# Shaping a minibinder against a TetR-family protein from Amycolatopsis

A surface that mixes aliphatic and aromatic side chains with histidines and charged groups poses a double problem: a binder must cover the nonpolar parts without crowding them, and must compensate any polar group that it shields from water. The largely helical site considered here belongs to a tetracycline repressor TetR C-terminal domain-containing protein from an unclassified Amycolatopsis.

The target sequence is: MGVCSVVPEAPPRERVLALVRAFREALLTHRDGARVYAGTHATGPNTLGLAGSLVGALREAGFDAVAALEKALLLMHFTTGHVLEEQAATGGEAYSHLSEVGEHFTTMNYADLFERGIRLMTTDLR

The starting minibinder, of 71 residues, is: MTIRERLKEFLRELLKDYDPEIVEEVLRLVDRFFDAFGDDDDVDDEENLRILYYAFYNIAINLIVLKQANN

The predicted pose of the binder on its target:
Amino acid sequence: MGVCSVVPEAPPRERVLALVRAFREALLTHRDGARVYAGTHATGPNTLGLAGSLVGALREAGFDAVAALEKALLLMHFTTGHVLEEQAATGGEAYSHLSEVGEHFTTMNYADLFERGIRLMTTDLR
Amino acid sequence: MTIRERLKEFLRELLKDYDPEIVEEVLRLVDRFFDAFGDDDDVDDEENLRILYYAFYNIAINLIVLKQANN
């Protein structure tokens, strides 16, 4: 049995999903990770690296450069906002600002909401 | 009413007391999202609409936080 070939790159959609899941996990690792992330500027090297990786996968999926960047930013905005909501919900404040929407979502599993959101936002990928 | 129109109406009401620049940005992101999908006239799926409400609400929250951080 020879050396296995390098594991093939996952399909572009799976790579996008993996990147945004990793981003969510990174933000959740710290008590106020999403708030700190937003406060330290979205243009740091780690943020640009993530955006570049997302754009690369989206370009491979067939998006042009502008569309790929816009979808990458959309996914990053969603992920950060989702973690902000999840972390604020333990303190109750974000719930009060969106009582109409908050009632719908305060009893739901945040991980499930995230997964459903990123899958819906990537349904146009193969 | 299309799902795009329902979502935009929801966001306008939700964000009516916020900075109009943020509202406009969120609405542009909605349009860009649906432009990538094409028209989705078959969406009577309330579950998809509910998830889209959640998704764009969180996008809006992030934009609000970013604006505050830059002040």

All structures and binding outcomes here are predictions from a modeled interface, not measurements. Each step makes one or more replacements in the working design, the best binder so far, and is judged against it.

## Leu63→His

Leu63, in the binder's third helix, only grazes target His77. With histidine in its place, the binder is predicted to bind more weakly. The new ring comes no closer to packing on His77, and binder Phe56 and Ile59 lose contact with target Leu74, so the polar side chain may unsettle neighboring packing. Leucine stays.

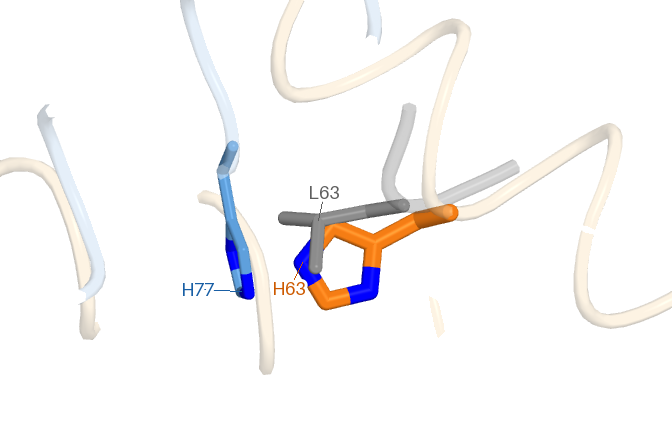
Leu63→His beside target His77, with the old side chain in gray, the new one in orange and target residues in blue. The close-ups each come from a single predicted structure, whose polar contacts are dashed; the text follows the consensus of the predictions, so the two can differ.

## Ala36→Ser

Ala36, in the binder's second helix, lies just within reach of target Asp124. Serine here is favored by the calculation and enters the working design. It lightly touches target Lys71 and Asp124, and a small hydroxyl group plausibly suits these charged surroundings better than a methyl group does.

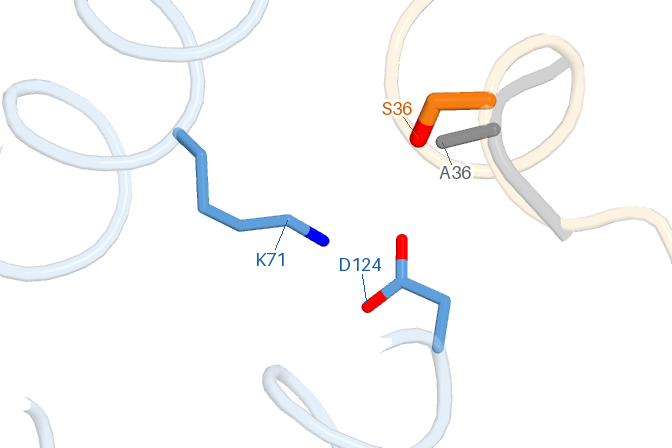
Ala36→Ser with target Lys71 and Asp124.

## Leu63→Asn

In the updated working design, binder Leu63 rests against target His77. Replacing it with asparagine is predicted to weaken binding greatly, and the contact dwindles to a graze. Since histidine also fares poorly, the position appears to need a nonpolar surface more than hydrogen-bonding groups.

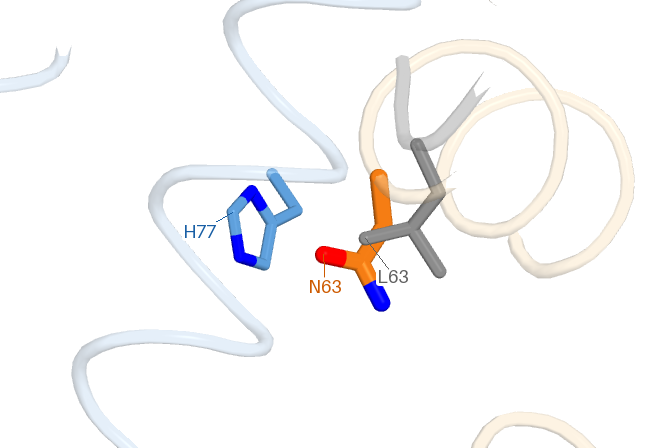
Leu63→Asn beside target His77.

## Ser36→Ala and Asn62→Leu

This step returns binder Ser36, near target Lys71 and Asp124, to alanine, and puts leucine in place of third-helix Asn62, which hydrogen-bonds to target His77 and contacts Thr80. The pair is strongly disfavored. Leu62 keeps both neighbors but cannot form the hydrogen bond; binder Leu63 loses its packing on His77, while binder Phe37 gains target Met121. Undoing the serine presumably accounts for some of the loss, and leucine's branched shape may fit poorly beside His77.

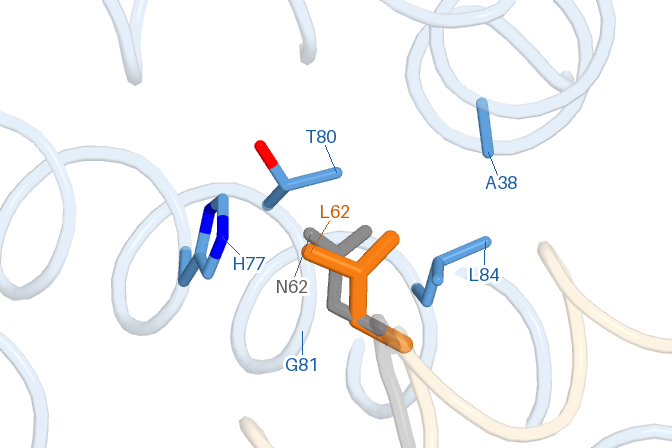
Asn62→Leu among target Ala38, His77, Thr80, Gly81 and Leu84.

## Phe33→Glu and Val65→Phe

Binder Phe33, in the second helix, covers target Leu74 and Met121, while Val65, in the third, brushes target Ala38 and Leu84. Replacing them with glutamate and phenylalanine, respectively, leaves predicted binding about the same, and neither is kept. Glu33 forms a salt bridge with target Lys71 but gives up Met121 and approaches the like charge of target Asp124. Phe65 spreads over target Arg35, Ala38 and Leu84. Gains and losses may cancel.

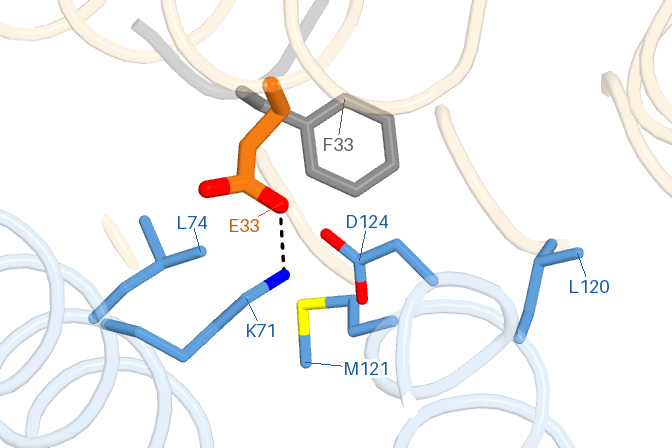
Phe33→Glu with target Lys71, Leu74, Leu120, Met121 and Asp124.

## Asn58→Phe

Asn58, midway along the binder's third helix, lies against target Gly81 and His82. Phenylalanine performs comparably in silico, so asparagine remains. The ring additionally reaches target Phe78, Glu85, Phe105 and Leu113, but binder Tyr54 loses its packing on Phe78 and His82 and its hydrogen bond to the latter. The two binder rings seem to compete for one patch, which would explain why the extra contacts bring no net benefit.

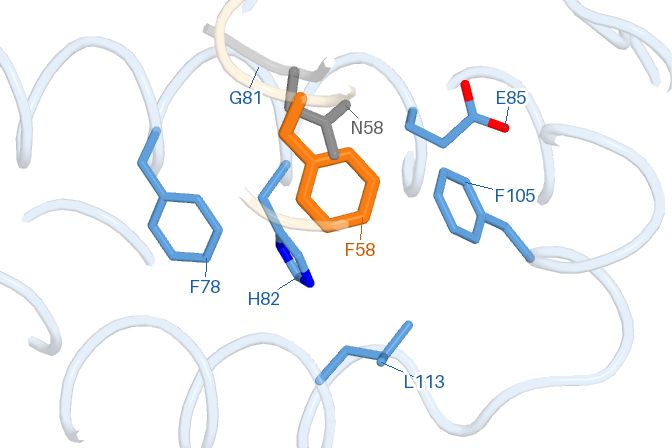
Asn58→Phe among target Phe78, Gly81, His82, Glu85, Phe105 and Leu113.

## Phe56→Leu and Leu66→Gly

In the binder's third helix, Phe56 contacts target Leu74 and Leu66 contacts target Ala38. The variant carrying Leu56 and Gly66 is far inferior by the score. It cannot be placed reliably on the target, so its contacts offer no explanation. Both replacements remove nonpolar surface, and glycine tends to destabilize helices, but their effects cannot be separated.

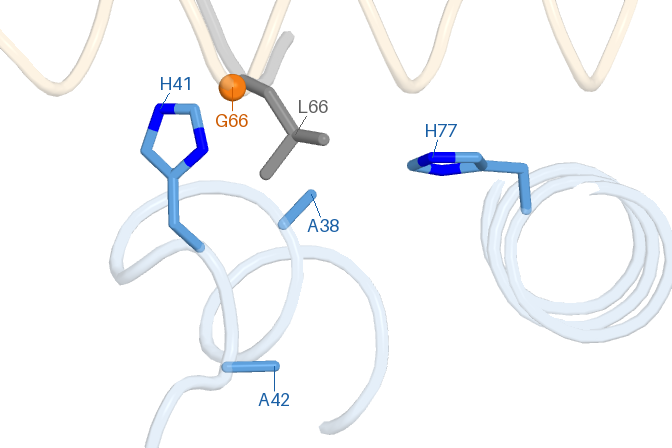
Leu66→Gly with target Ala38, His41, Ala42 and His77.

## Ala55→Val

Binder Ala55 points from the third helix toward target Phe78, which it contacts. Valine is predicted to strengthen binding and is carried forward. It retains Phe78 and extends to target Gly117 and Met121, while binder Asn58 also comes to rest on Phe78. The added methyl groups probably fill a small hydrophobic hollow over the glycine, which has no side chain to occupy it.

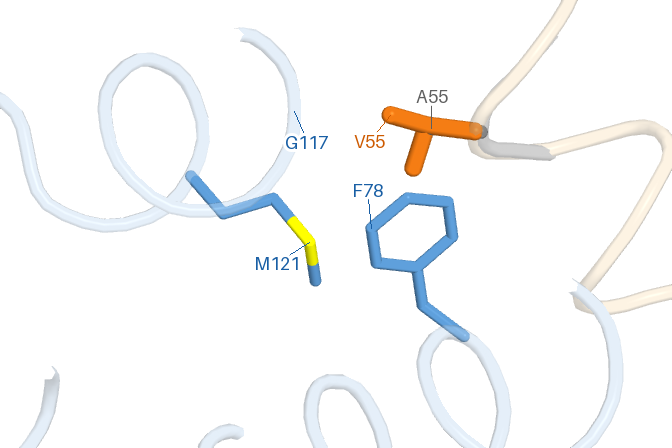
Ala55→Val with target Phe78, Gly117 and Met121.

## Leu52→Ala

About a turn earlier in the same helix, binder Leu52 leans on target Leu120. Shortening it to alanine underperforms in silico. Ala52 scarcely reaches Leu120, and binder Phe33 loses contact with target Leu74. Leucine, which is retained, likely both covers the target and supports adjacent packing.

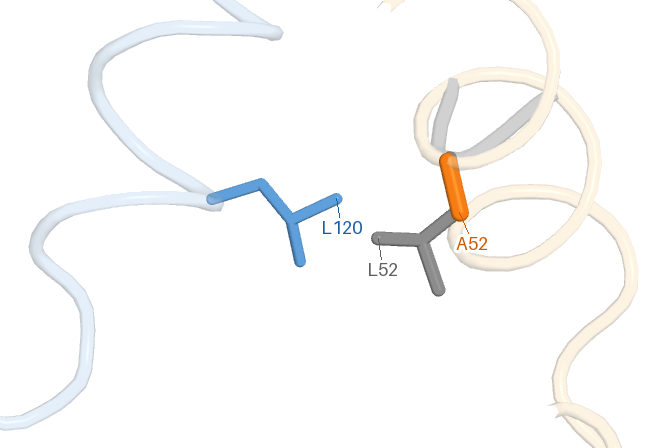
Leu52→Ala beside target Leu120.

## Phe10→Tyr and Arg50→Tyr

Tyrosine replaces both binder Phe10, which meets target Val101 from the first helix, and binder Arg50, which meets target Phe105 from the third. The calculation has no clear preference, and the working design stands. Tyr10 keeps Val101, while Tyr50 contacts target His104 as well as Phe105. The original packing largely survives, perhaps explaining the even result.

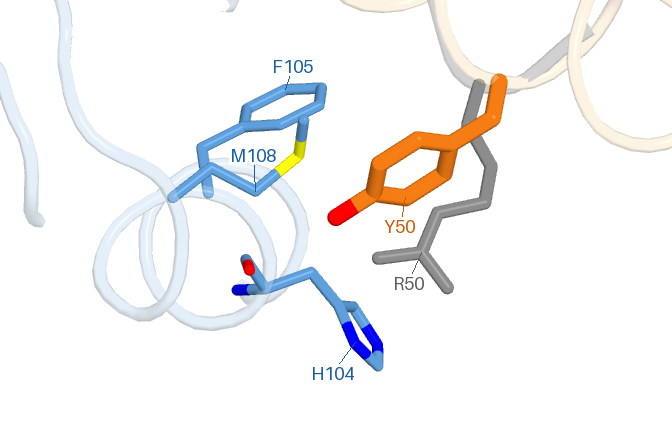
Arg50→Tyr with target His104, Phe105 and Met108.

## Ile59→Phe

Binder Ile59, in the third helix, nestles among target Leu74, His77 and Phe78. With phenylalanine here, the binder is predicted to bind much more weakly. The ring loses Phe78, and binder Leu29 and Phe33 both part from Leu74, although binder Leu66 gains target His41. The space is probably too confined for a rigid aromatic group.

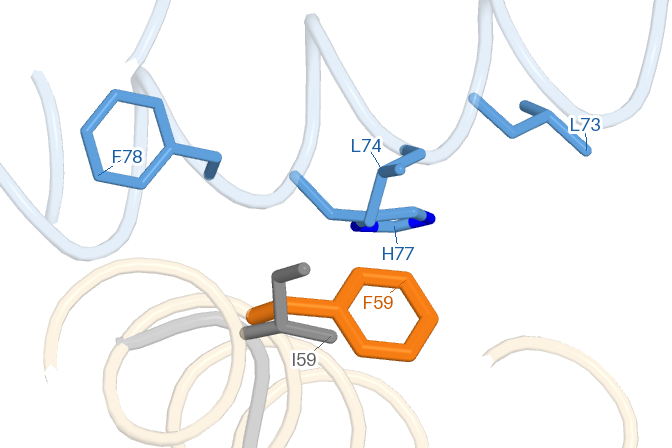
Ile59→Phe among target Leu73, Leu74, His77 and Phe78.

## Tyr57→Thr and Asn62→Met

On the binder's third helix, Tyr57 spans target His97, Leu98 and Val101, and Asn62 contacts target Thr80 and hydrogen-bonds to His77. Introducing Thr57 and Met62 gives a design roughly equal by the score, which is not adopted. Thr57 keeps only Leu98; Met62 loses the hydrogen bond but retains both neighbors and adds target Ala38. That bond therefore seems dispensable in this setting, perhaps because flexible methionine finds packing that leucine does not.

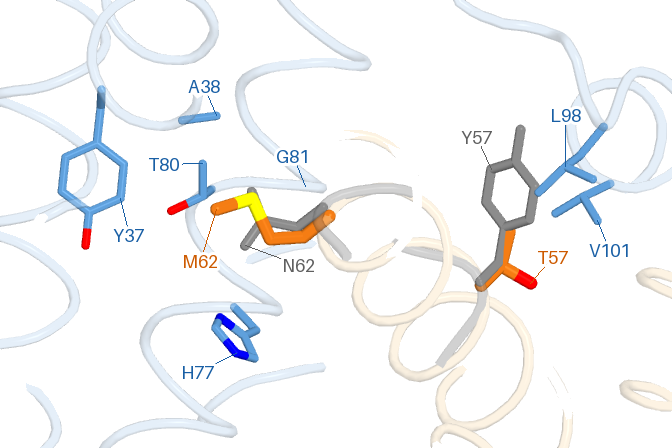
Asn62→Met and Tyr57→Thr with target residues including Ala38, His77, Thr80, Leu98 and Val101.

## Leu52→Met and Asn58→His

Methionine replaces binder Leu52, which contacts target Leu120, and histidine replaces binder Asn58, which lies over target Phe78, Gly81 and His82. The combination is disfavored by the calculation. Both positions keep their partners and His58 adds target Glu85, but binder Phe10 loses target Val101. The new shapes may shift the binder's seating, though neither can be blamed individually.

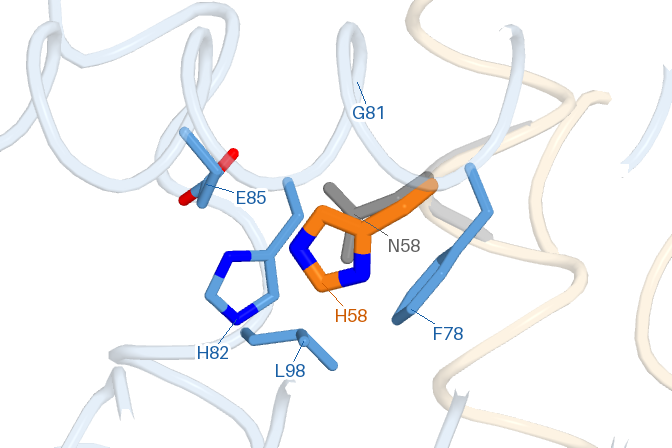
Asn58→His among target Phe78, Gly81, His82, Glu85 and Leu98.

## Glu47→Gln

Glu47, near the start of the binder's third helix, forms a salt bridge with target Arg116. Its neutral counterpart, glutamine, leaves predicted binding essentially unchanged and is not kept. Gln47 makes only glancing contact with the arginine, suggesting that the ion pair contributes little, as is common when water competes for both charges.

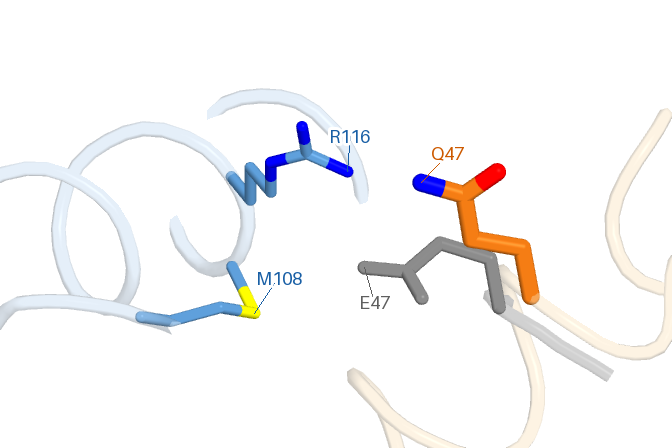
Glu47→Gln with target Met108 and Arg116.

## Leu14→Trp

Binder Leu14, in the first helix, contacts target Val101 in the working design. Tryptophan neither outperforms nor underperforms it in silico, so leucine stays. The indole settles against target His97 instead, apparently trading one contact for another of similar worth.

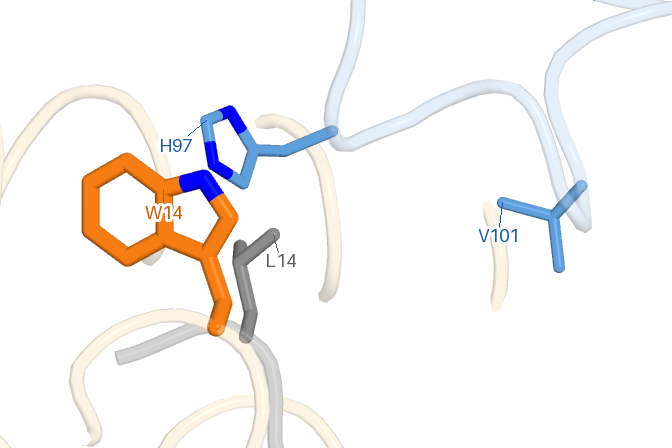
Leu14→Trp with target His97 and Val101.

## Arg32→Phe and Ile59→Val

Binder Arg32, in the second helix, forms a salt bridge with target Glu70, and binder Ile59 sits among target Leu74, His77 and Phe78. With Phe32 and Val59, the binder is predicted to bind more tightly, and both replacements are kept. Phe32 lies across target Ala67, Glu70 and Lys71, binder Arg28 takes over the salt bridge, and Val59 preserves isoleucine's partners. The ring may profit from covering the hydrocarbon portions of charged side chains, or valine may ease crowding; neither replacement is tested alone.

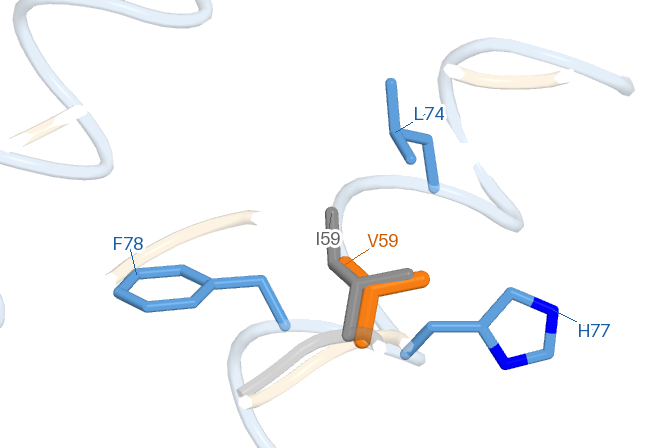
Ile59→Val among target Leu74, His77 and Phe78.

## Arg32→Phe, Ala36→Ser, Ala55→Val and Ile59→Val together

The best design overall carries these four replacements. Its interface is modeled with confidence, and it is predicted to bind far more tightly than the starting binder.

Its sequence is: MTIRERLKEFLRELLKDYDPEIVEEVLRLVDFFFDSFGDDDDVDDEENLRILYYVFYNVAINLIVLKQANN

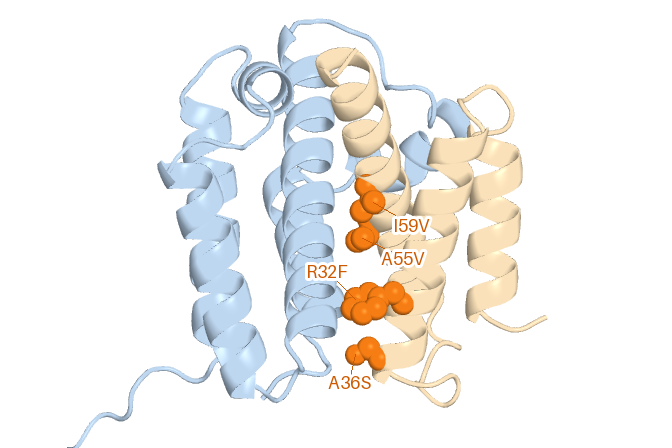
The final complex, with the target in pale blue, the binder in pale orange and side chains that differ from the start as orange spheres.

The predictions favor an interface carried by the binder's third helix, with nonpolar side chains sized to the space around target Leu74, His77 and Phe78. On the binder, this means valine at 55, valine or isoleucine at 59, and leucine at 52 and 63. Binder Tyr54 and Asn62 supply hydrogen bonds to target His82 and His77, respectively, although each bond can be lost without net predicted cost in a variant that gains other contacts. On the second helix, the calculation favors a small polar serine at 36, which ultimately hydrogen-bonds to target Asp124, and Phe32 when accompanied by Val59.

The predictions argue against polar residues at binder position 63, an aromatic ring at 59, truncation at 52, and the joint shrinking of Phe56 and Leu66. They are largely indifferent to the charge at 47 and to the aromatic replacements tried at 10, 14 and 50. Added bulk appears most useful where it fills a vacancy and leaves neighboring contacts intact.